# Mutating a nanobody against a Bdellovibrionales outer membrane protein

The target is an outer membrane protein from Bdellovibrionales, possibly one domain of it: MKTLLSVLLITLGASLASADAKIGYVDVQRAIEQSSIGKKAKDEMKKEADKRNKDLEKRKTDIDKMREDIEKKRAVLTEEAFTKRAQELQEEMQKFNQLAAKAQGELQKKESDLLEPIVKKMRTVIEKIAKDKGFSMVLQSNPNAQIVLFSTADSDLTEDVIKAVDKEK

The starting nanobody, numbered sequentially along its chain like the target, is: EVQLVESGGGLVQPGGSLRLSCVGSGRILTPLYMGWYRQAPGQEPEFLARISLNGNAYYADSVKGRFTISRDLAKSTVYLQMDYLKPEDTAVYYCNAKLSMLLEDAWGQGTQVTVSS

Predicted structure:
Amino acid sequence: MKTLLSVLLITLGASLASADAKIGYVDVQRAIEQSSIGKKAKDEMKKEADKRNKDLEKRKTDIDKMREDIEKKRAVLTEEAFTKRAQELQEEMQKFNQLAAKAQGELQKKESDLLEPIVKKMRTVIEKIAKDKGFSMVLQSNPNAQIVLFSTADSDLTEDVIKAVDKEK
Amino acid sequence: EVQLVESGGGLVQPGGSLRLSCVGSGRILTPLYMGWYRQAPGQEPEFLARISLNGNAYYADSVKGRFTISRDLAKSTVYLQMDYLKPEDTAVYYCNAKLSMLLEDAWGQGTQVTVSS
């Protein structure tokens, strides 16, 4: 009497392979640039940068004139007069460097203060859009690094984010 | 306002080398990063390389291993060393500076690089 060998195949792995991740992308730089709140922040930042650059450019021009005057008159200056003028130039250059460093720090703080409320609003908007459209993850696209080589139009949330940010003032 | 001026372009034979320079002047702001792009006639601009304040460099795959970006902060200058040049490297090369998230980028006027026999 021949015994039949029964093969029991366990297929639990096949019944568990159904979860999908849906990944979205946002061009955050473009969303800022094209939103109304972002455009206002860019205008305010430009005004502040132009103001501080104008002050520094005037002082730099005065320093350049001092240097040029010393170089043109080098042959007719006594050593004492040359040393005094060179020291005055060095003092003005040190003042300029301190003012430039301060202006840079103030501009960086101004930009951070302008961006903070925009980023908070965009995060809220992105979360809502992601939940409504069934995305499990949303990544920031970076055009300078070209990380995103391909996406479908439904995966690019940038325009939706712009519209939603402008609507929820 | 930052003004960028490129130099060092020219005609070179295949397999040759060129070193591009980009000098910044004007505003005192230190850019977040500086970089190089190129554009051949009838094509979109192509990113090549960038360097951050910390000296971290990033390269496009098309030029990695052949091009080297470097900087001299004291001279406000960024360099692109280009080795083993090919005819397909023929383009206008542009220097770029990212000043901040909100300010517009600064761009140079470009320098021509031609690789041919």

All structures and binding effects described here come from computation, not from measurement.

1. Binder Leu29, in the CDR1 loop, rests against target Leu107. Binder Leu102, in CDR3, nestles among target Ala41, Lys42, Met45, Glu111, Leu114 and Leu115, and its backbone hydrogen-bonds to Glu111. Is a colleague right to expect Leu29Phe with Leu102Phe to bind more poorly than the incumbent, our best design so far? Yes, predicted binding is far poorer, and no reliable bound arrangement emerges. Phenylalanine is hydrophobic too, but its rigid ring may not fit where leucine does. Either mutation could be responsible.

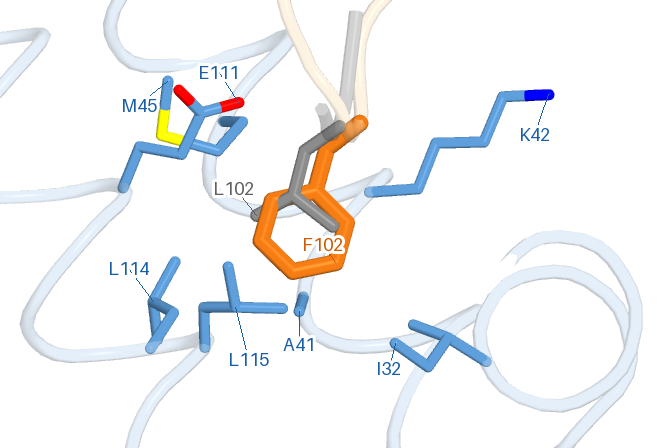
Leu102Phe is shown near target Ala41, Lys42, Met45, Glu111 and Leu115, with the old side chain gray, the new one orange and target residues blue. Dashes in these pictures mark polar contacts in a single prediction; the description keeps to bonds found in a majority of the models.

2. In CDR3, binder Leu103 lies against target Met45 and Ala49, while binder Glu104 forms a salt bridge with target Lys42. How would you rate Leu103Val with Glu104Asp? Harmful, the prediction says. Aspartate keeps the salt bridge, but valine reaches only Met45, and binder Leu29 loses target Leu107. Reduced hydrophobic contact is a plausible cause, though the two mutations cannot be separated here.

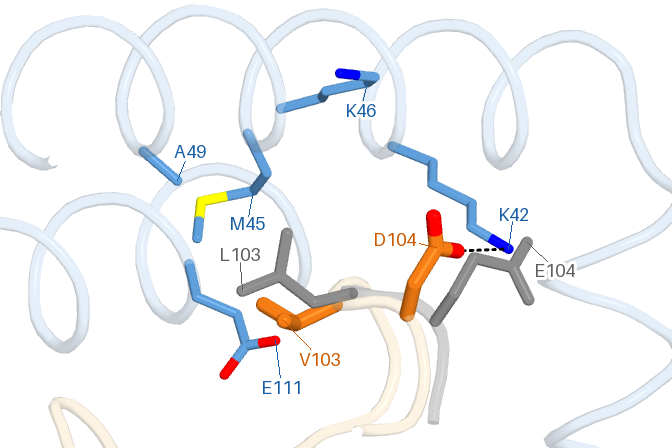
Leu103Val and Glu104Asp are shown with target Lys42, Met45, Lys46, Ala49 and Glu111.

3. Binder Ile28, in CDR1, leans on target Leu56, and binder Arg50, in CDR2, grazes target Asn144. Does Ile28Gly with Arg50Tyr give better affinity than the incumbent has? No, predicted affinity is about equal. Gly28 only brushes the target, and Tyr50 finds no lasting partner. The binder repositions, giving up contacts with target Leu107, Leu114 and Ala49, while its Arg27 gains hydrogen bonds to target Glu57 and Thr61 and a salt bridge to Asp64. These polar gains may offset the lost packing.

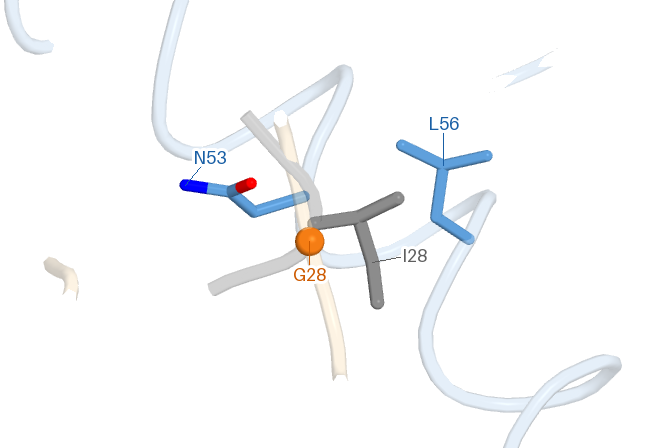
Ile28Gly is shown with target Asn53 and Leu56, with the old binder laid onto the new pose.

4. Binder Gly26, in CDR1, has no consistent target contact, and binder Lys98, in CDR3, just reaches target Gln29. If we make Gly26His and Lys98Tyr, do we lose affinity? No, modelled affinity is kept. His26 skims target Asn53 and Glu57, while Tyr98 holds on to nothing. The binder settles differently, parting its Ile28 from target Leu56 and its Leu103 from target Ala49. Neither mutated residue was doing much, which may explain the tolerance.

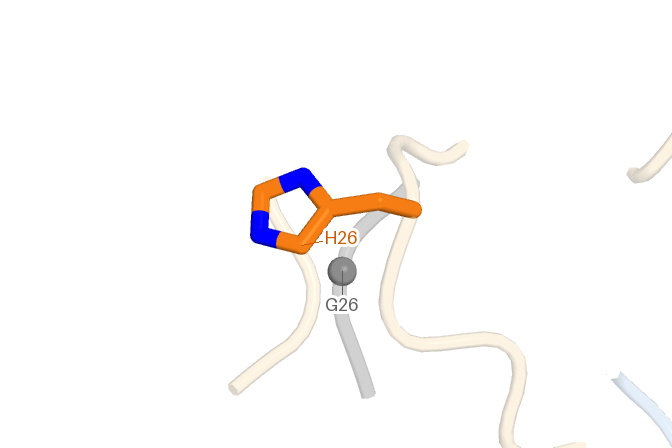
Gly26His is shown with the old binder laid onto the new pose and no target residue near enough to draw.

5. Binder Leu29 meets target Leu107, and binder Leu103 covers target Met45 and Ala49. Would swapping the incumbent for Leu29Phe with Leu103Tyr improve our hit? No, it is a large predicted setback, with no dependable docking to inspect. Aromatic rings may crowd these contacts on the target's helices. Leu29Phe also appeared in candidate 1, but never alone, so its share is uncertain.

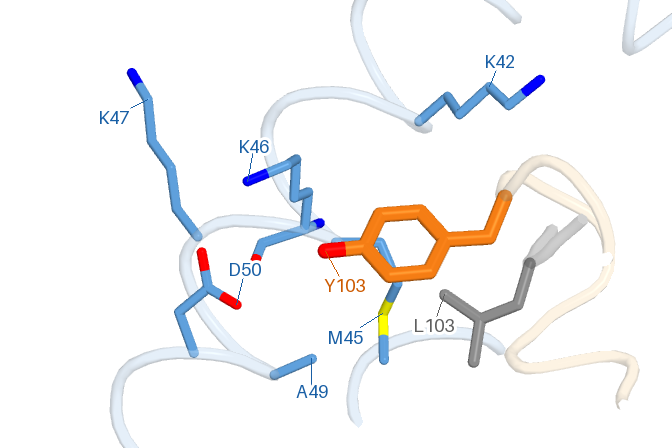
Leu103Tyr is shown with target Lys42, Met45, Lys46, Lys47, Ala49 and Asp50.

6. Binder Arg50 lightly touches target Asn144, and binder Leu103 sits on target Met45 and Ala49. Is it true that Arg50Ser with Leu103Arg binds more poorly than the incumbent? Yes, much more poorly in the prediction, which cannot place the binder convincingly. Arginine would bring positive charge to a hydrophobic patch flanked by target Lys42 and Lys46. That seems the likelier problem, since candidate 3 tolerates losing Arg50, although serine there is not tested separately.

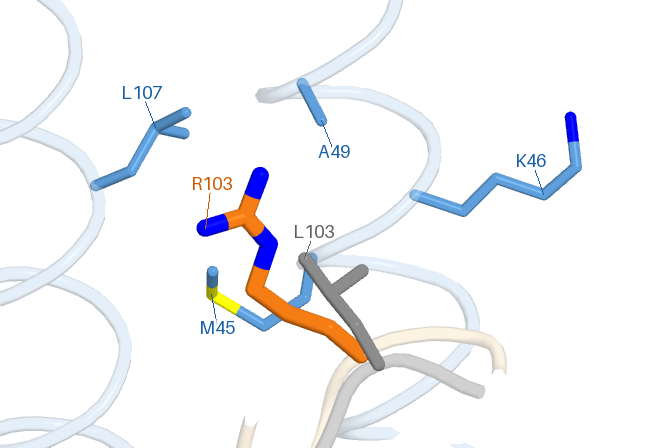
Leu103Arg is shown with target Met45, Lys46, Ala49 and Leu107.

7. Take the same binder residues, Arg50 near target Asn144 and Leu103 against target Met45 and Ala49. What rating would you give Arg50Lys with Leu103Tyr? Very harmful, by prediction, again without a credible complex. Lysine preserves the charge at a marginal position, and Leu103Tyr is shared with candidate 5. Suspicion therefore falls on the bulky, polar-tipped tyrosine.

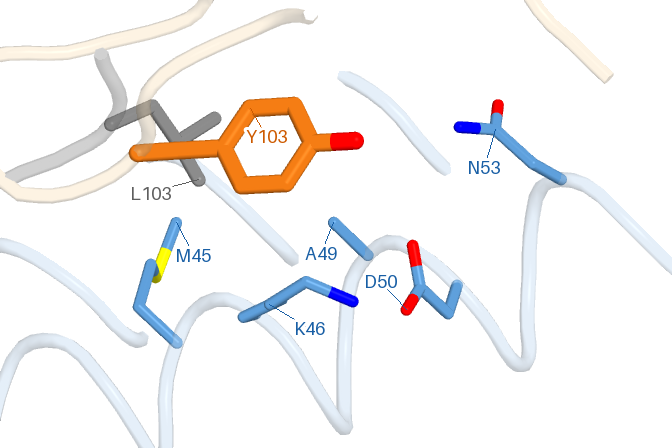
Leu103Tyr is shown with target Met45, Lys46, Ala49, Asp50 and Asn53.

8. Binder Lys98 brushes target Gln29, and binder Ser100, in CDR3, hydrogen-bonds to target Glu111. Does Lys98Tyr with Ser100Lys raise affinity above the incumbent's? No, computed affinity is far poorer, and the binder's placement becomes unreliable. Candidate 4 tolerates Lys98Tyr, which points toward Ser100Lys. Lysine opposite glutamate looks attractive, but it may be too long for a spot where the binder's backbone also approaches Glu111.

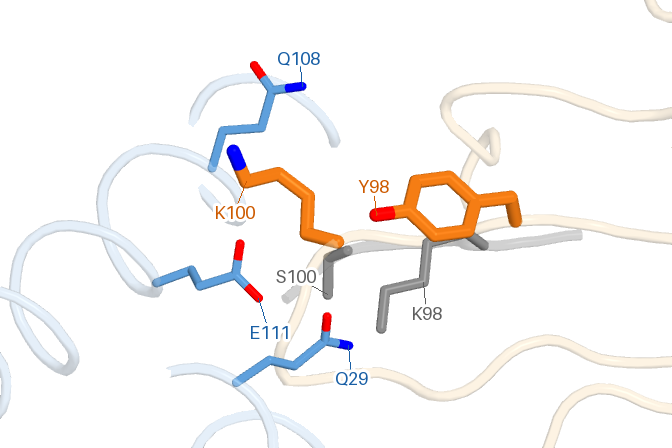
Ser100Lys and Lys98Tyr are shown with target Gln29, Gln108 and Glu111.

9. Binder Leu102 fills the space between target Ala41, Met45 and Leu115, and neighboring binder Leu103 contacts target Met45 and Ala49. If we make Leu102Phe and Leu103Gln, does affinity fall? Yes, predicted affinity falls sharply, and no trustworthy binding mode remains. One leucine grows and the other turns polar, so crowding, lost hydrophobic contact or both could be at work.

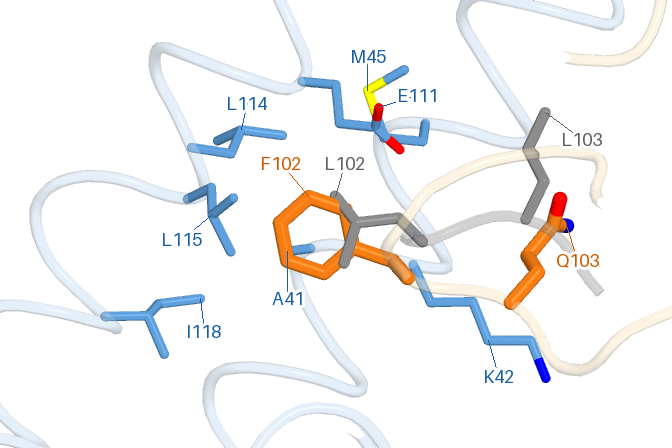
Leu102Phe and Leu103Gln are shown with target Ala41, Lys42, Met45, Glu111, Leu114, Leu115 and Ile118.

10. Binder Ile28 contacts target Leu56, and binder Ser100 makes its hydrogen bond to target Glu111. Would replacing the incumbent with Ile28Thr plus Ser100Gly be an improvement? No, the model predicts a setback. Thr28 stays against Leu56, adds target Glu57 and hydrogen-bonds to target Asn53, but Gly100 hardly meets Glu111. Losing the serine hydroxyl, perhaps along with loop rigidity, may outweigh what threonine adds.

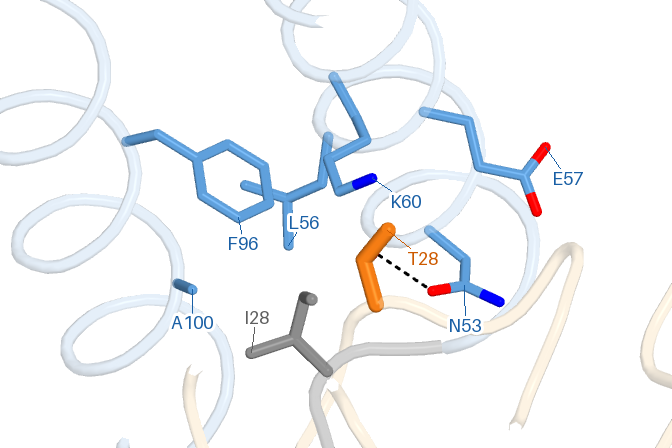
Ile28Thr is shown with target Asn53, Leu56, Glu57, Lys60, Phe96 and Ala100.

11. Binder Thr30, in CDR1, grazes target Gln104, while binder Ser100 hydrogen-bonds to target Glu111. A colleague expects Thr30Ala with Ser100Gly to bind more poorly than the incumbent; do you agree? The prediction sides with the colleague. Ala30 skims target Ala100 and Gln104, and the serine's bond is gone. As the binder moves, its Leu29 trades target Leu107 for Leu56, and its Ile28 and Leu103 lose packing. Binder Arg27 gains a backbone hydrogen bond to target Asn53 but nears the like-charged Lys46. Both Ser100Gly candidates fare worse, suggesting that the serine matters.

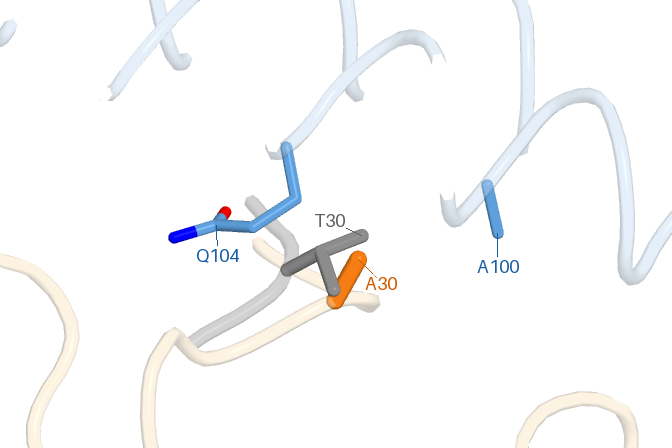
Thr30Ala is shown with target Ala100 and Gln104, with the old binder laid onto the new pose.

12. Binder Ile28 rests on target Leu56. Binder Tyr58, in CDR2, lies against target Ala145 and hydrogen-bonds to its backbone. How do you rate Ile28Val with Tyr58Met? Beneficial, according to the prediction, so both mutations enter the new incumbent. Val28 only brushes target Asn53, and Met58 has no stable contact. The binder reseats, bringing its Leu29 against target Leu56 and Glu57 and its Thr30 against target Gln104, while contacts with target Leu107, Leu114 and Ala49 lapse. The gain may come from this new CDR1 seating, since the mutated residues' own contacts do not explain it.

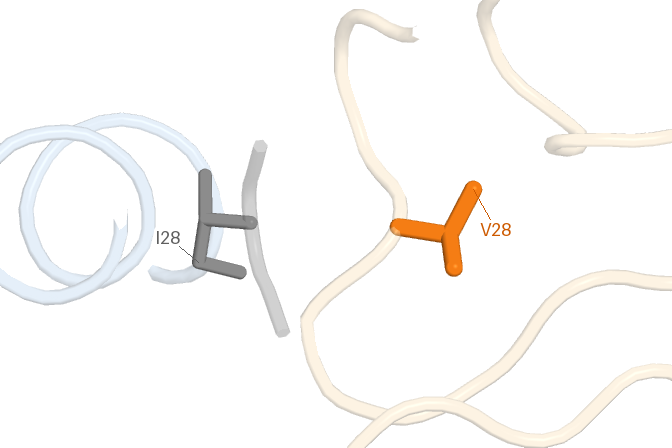
Ile28Val is shown with the old binder laid onto the new pose and no target residue near enough to draw.

13. In this incumbent's CDR1, Pro31 makes a backbone hydrogen bond to target Gln104, and Leu32 presses against target Gln108. Does Pro31Ala with Leu32Ile give better affinity? Yes, predicted affinity improves, and both mutations are carried forward. Ala31 keeps the backbone bond, while Ile32 only skims Gln104 and Gln108. Nearby, binder Arg27 gains contact with target Lys46, binder Leu29 reaches target Phe96, and the backbone of binder Thr30 bonds to target Asn53. Removing proline's constraint may let the loop fit better, though isoleucine could contribute too.

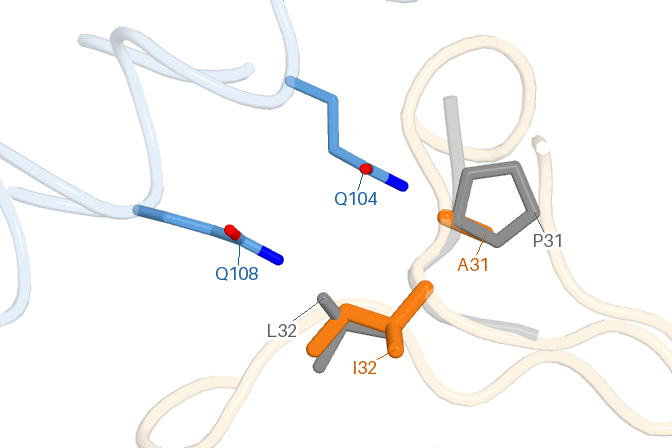
Leu32Ile and Pro31Ala are shown with target Gln104 and Gln108.

14. Binder Leu53, in CDR2, touches target Ala101 and Gln104, and binder Glu104 both leans on and salt-bridges to target Lys42. If we make Leu53Val and Glu104Asp, do we lose affinity? No, it is predicted to hold, and the incumbent stays. Val53 keeps its partners and adds target Ala100, while Asp104 retains the salt bridge without the packing. Binder Leu73 gains target Phe96, but binder Arg27 and Ala74 lose target Lys46 and Met93, respectively. These small exchanges appear to cancel.

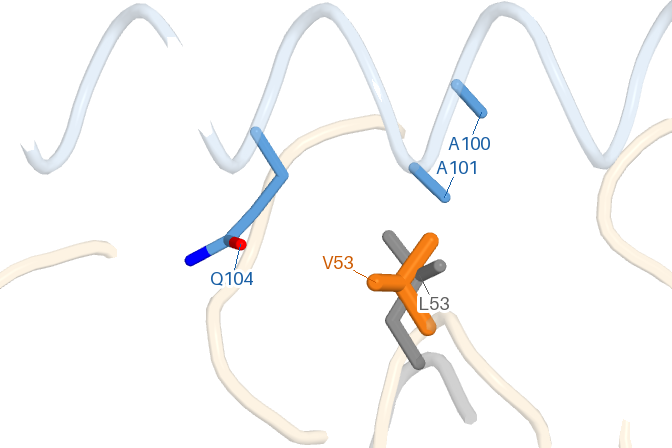
Leu53Val is shown with target Ala100, Ala101 and Gln104.

15. Binder Arg27 lies along target Lys46 and Ala49 and forms a salt bridge with Asp50. The backbone of binder Ala31 bonds to target Gln104. Would swapping in Arg27Lys with Ala31Pro improve our hit? No, it is a large computed setback. Neither new residue holds a contact. The binder slides, and its Leu29 leaves target Asn53, Leu56 and Glu57, which new contacts with Gln104 and from binder Val28 to Asn53 apparently cannot repay. Lysine may be a poor substitute for arginine's broad charged tip, or proline may constrain the loop again.

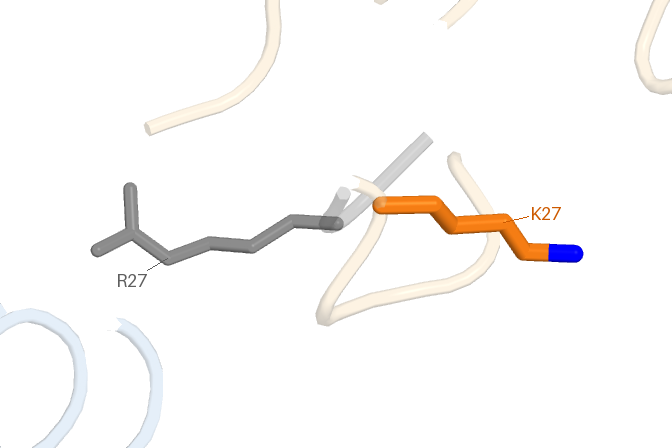
Arg27Lys is shown with the old binder laid onto the new pose and no target residue near enough to draw.

16. Binder Ser52, in CDR2, has no regular target partner, while binder Glu104 pairs with target Lys42. Is it true that Ser52Asn with Glu104Asp binds more poorly than the incumbent? No, predicted binding is comparable, and the incumbent is retained. Asn52 also goes unpartnered, Asp104 keeps the salt bridge, and binder Leu53 loses target Ala101. Together with candidate 14, this suggests that either acid serves, and that Leu103Val was the likelier liability in candidate 2.

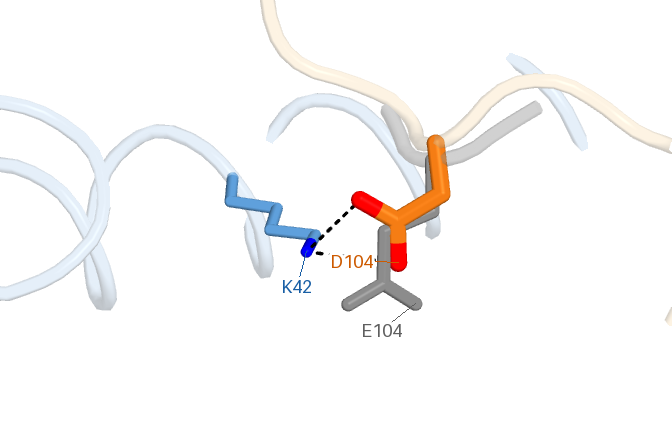
Glu104Asp is shown with target Lys42.

The best design overall is candidate 13, which carries Ile28Val, Pro31Ala, Leu32Ile and Tyr58Met. It is predicted to bind far better than the starting nanobody, with moderate confidence in the modelled interface.

Its sequence is: EVQLVESGGGLVQPGGSLRLSCVGSGRVLTAIYMGWYRQAPGQEPEFLARISLNGNAMYADSVKGRFTISRDLAKSTVYLQMDYLKPEDTAVYYCNAKLSMLLEDAWGQGTQVTVSS

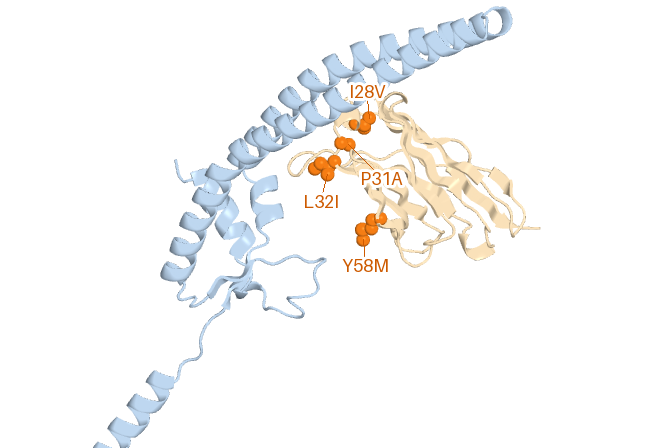
The whole final complex is shown with the target pale blue, the binder pale orange and side chains that differ from the start as orange spheres.

What does this target want from a binder? In CDR3, the predictions favor leucine at binder positions 102 and 103, against the helical patch of target Ala41, Met45 and Leu115. They favor a small hydrogen-bonding serine at 100, which joins the backbone of Met101 and Leu102 in holding target Glu111, and an acid at 104 for target Lys42.

In CDR1, the favored design has Arg27 paired with target Asp50, Leu29 against target Leu56 and Phe96, Thr30 bonded to target Asn53, and Ala31 bonded through its backbone to target Gln104. Binder Leu53 and framework residues 73 to 76 extend the contact, although binder Lys75 sits near the like-charged target Arg67. Binder positions 26, 28, 50, 52, 58 and 98 appear more forgiving.

The predictions argue against aromatic residues at binder positions 29 and 102, against smaller, aromatic, polar or charged replacements at 103, against glycine or lysine at 100, and against combining Lys27 with Pro31. Since every candidate carries a pair of mutations, each single-position preference remains an inference.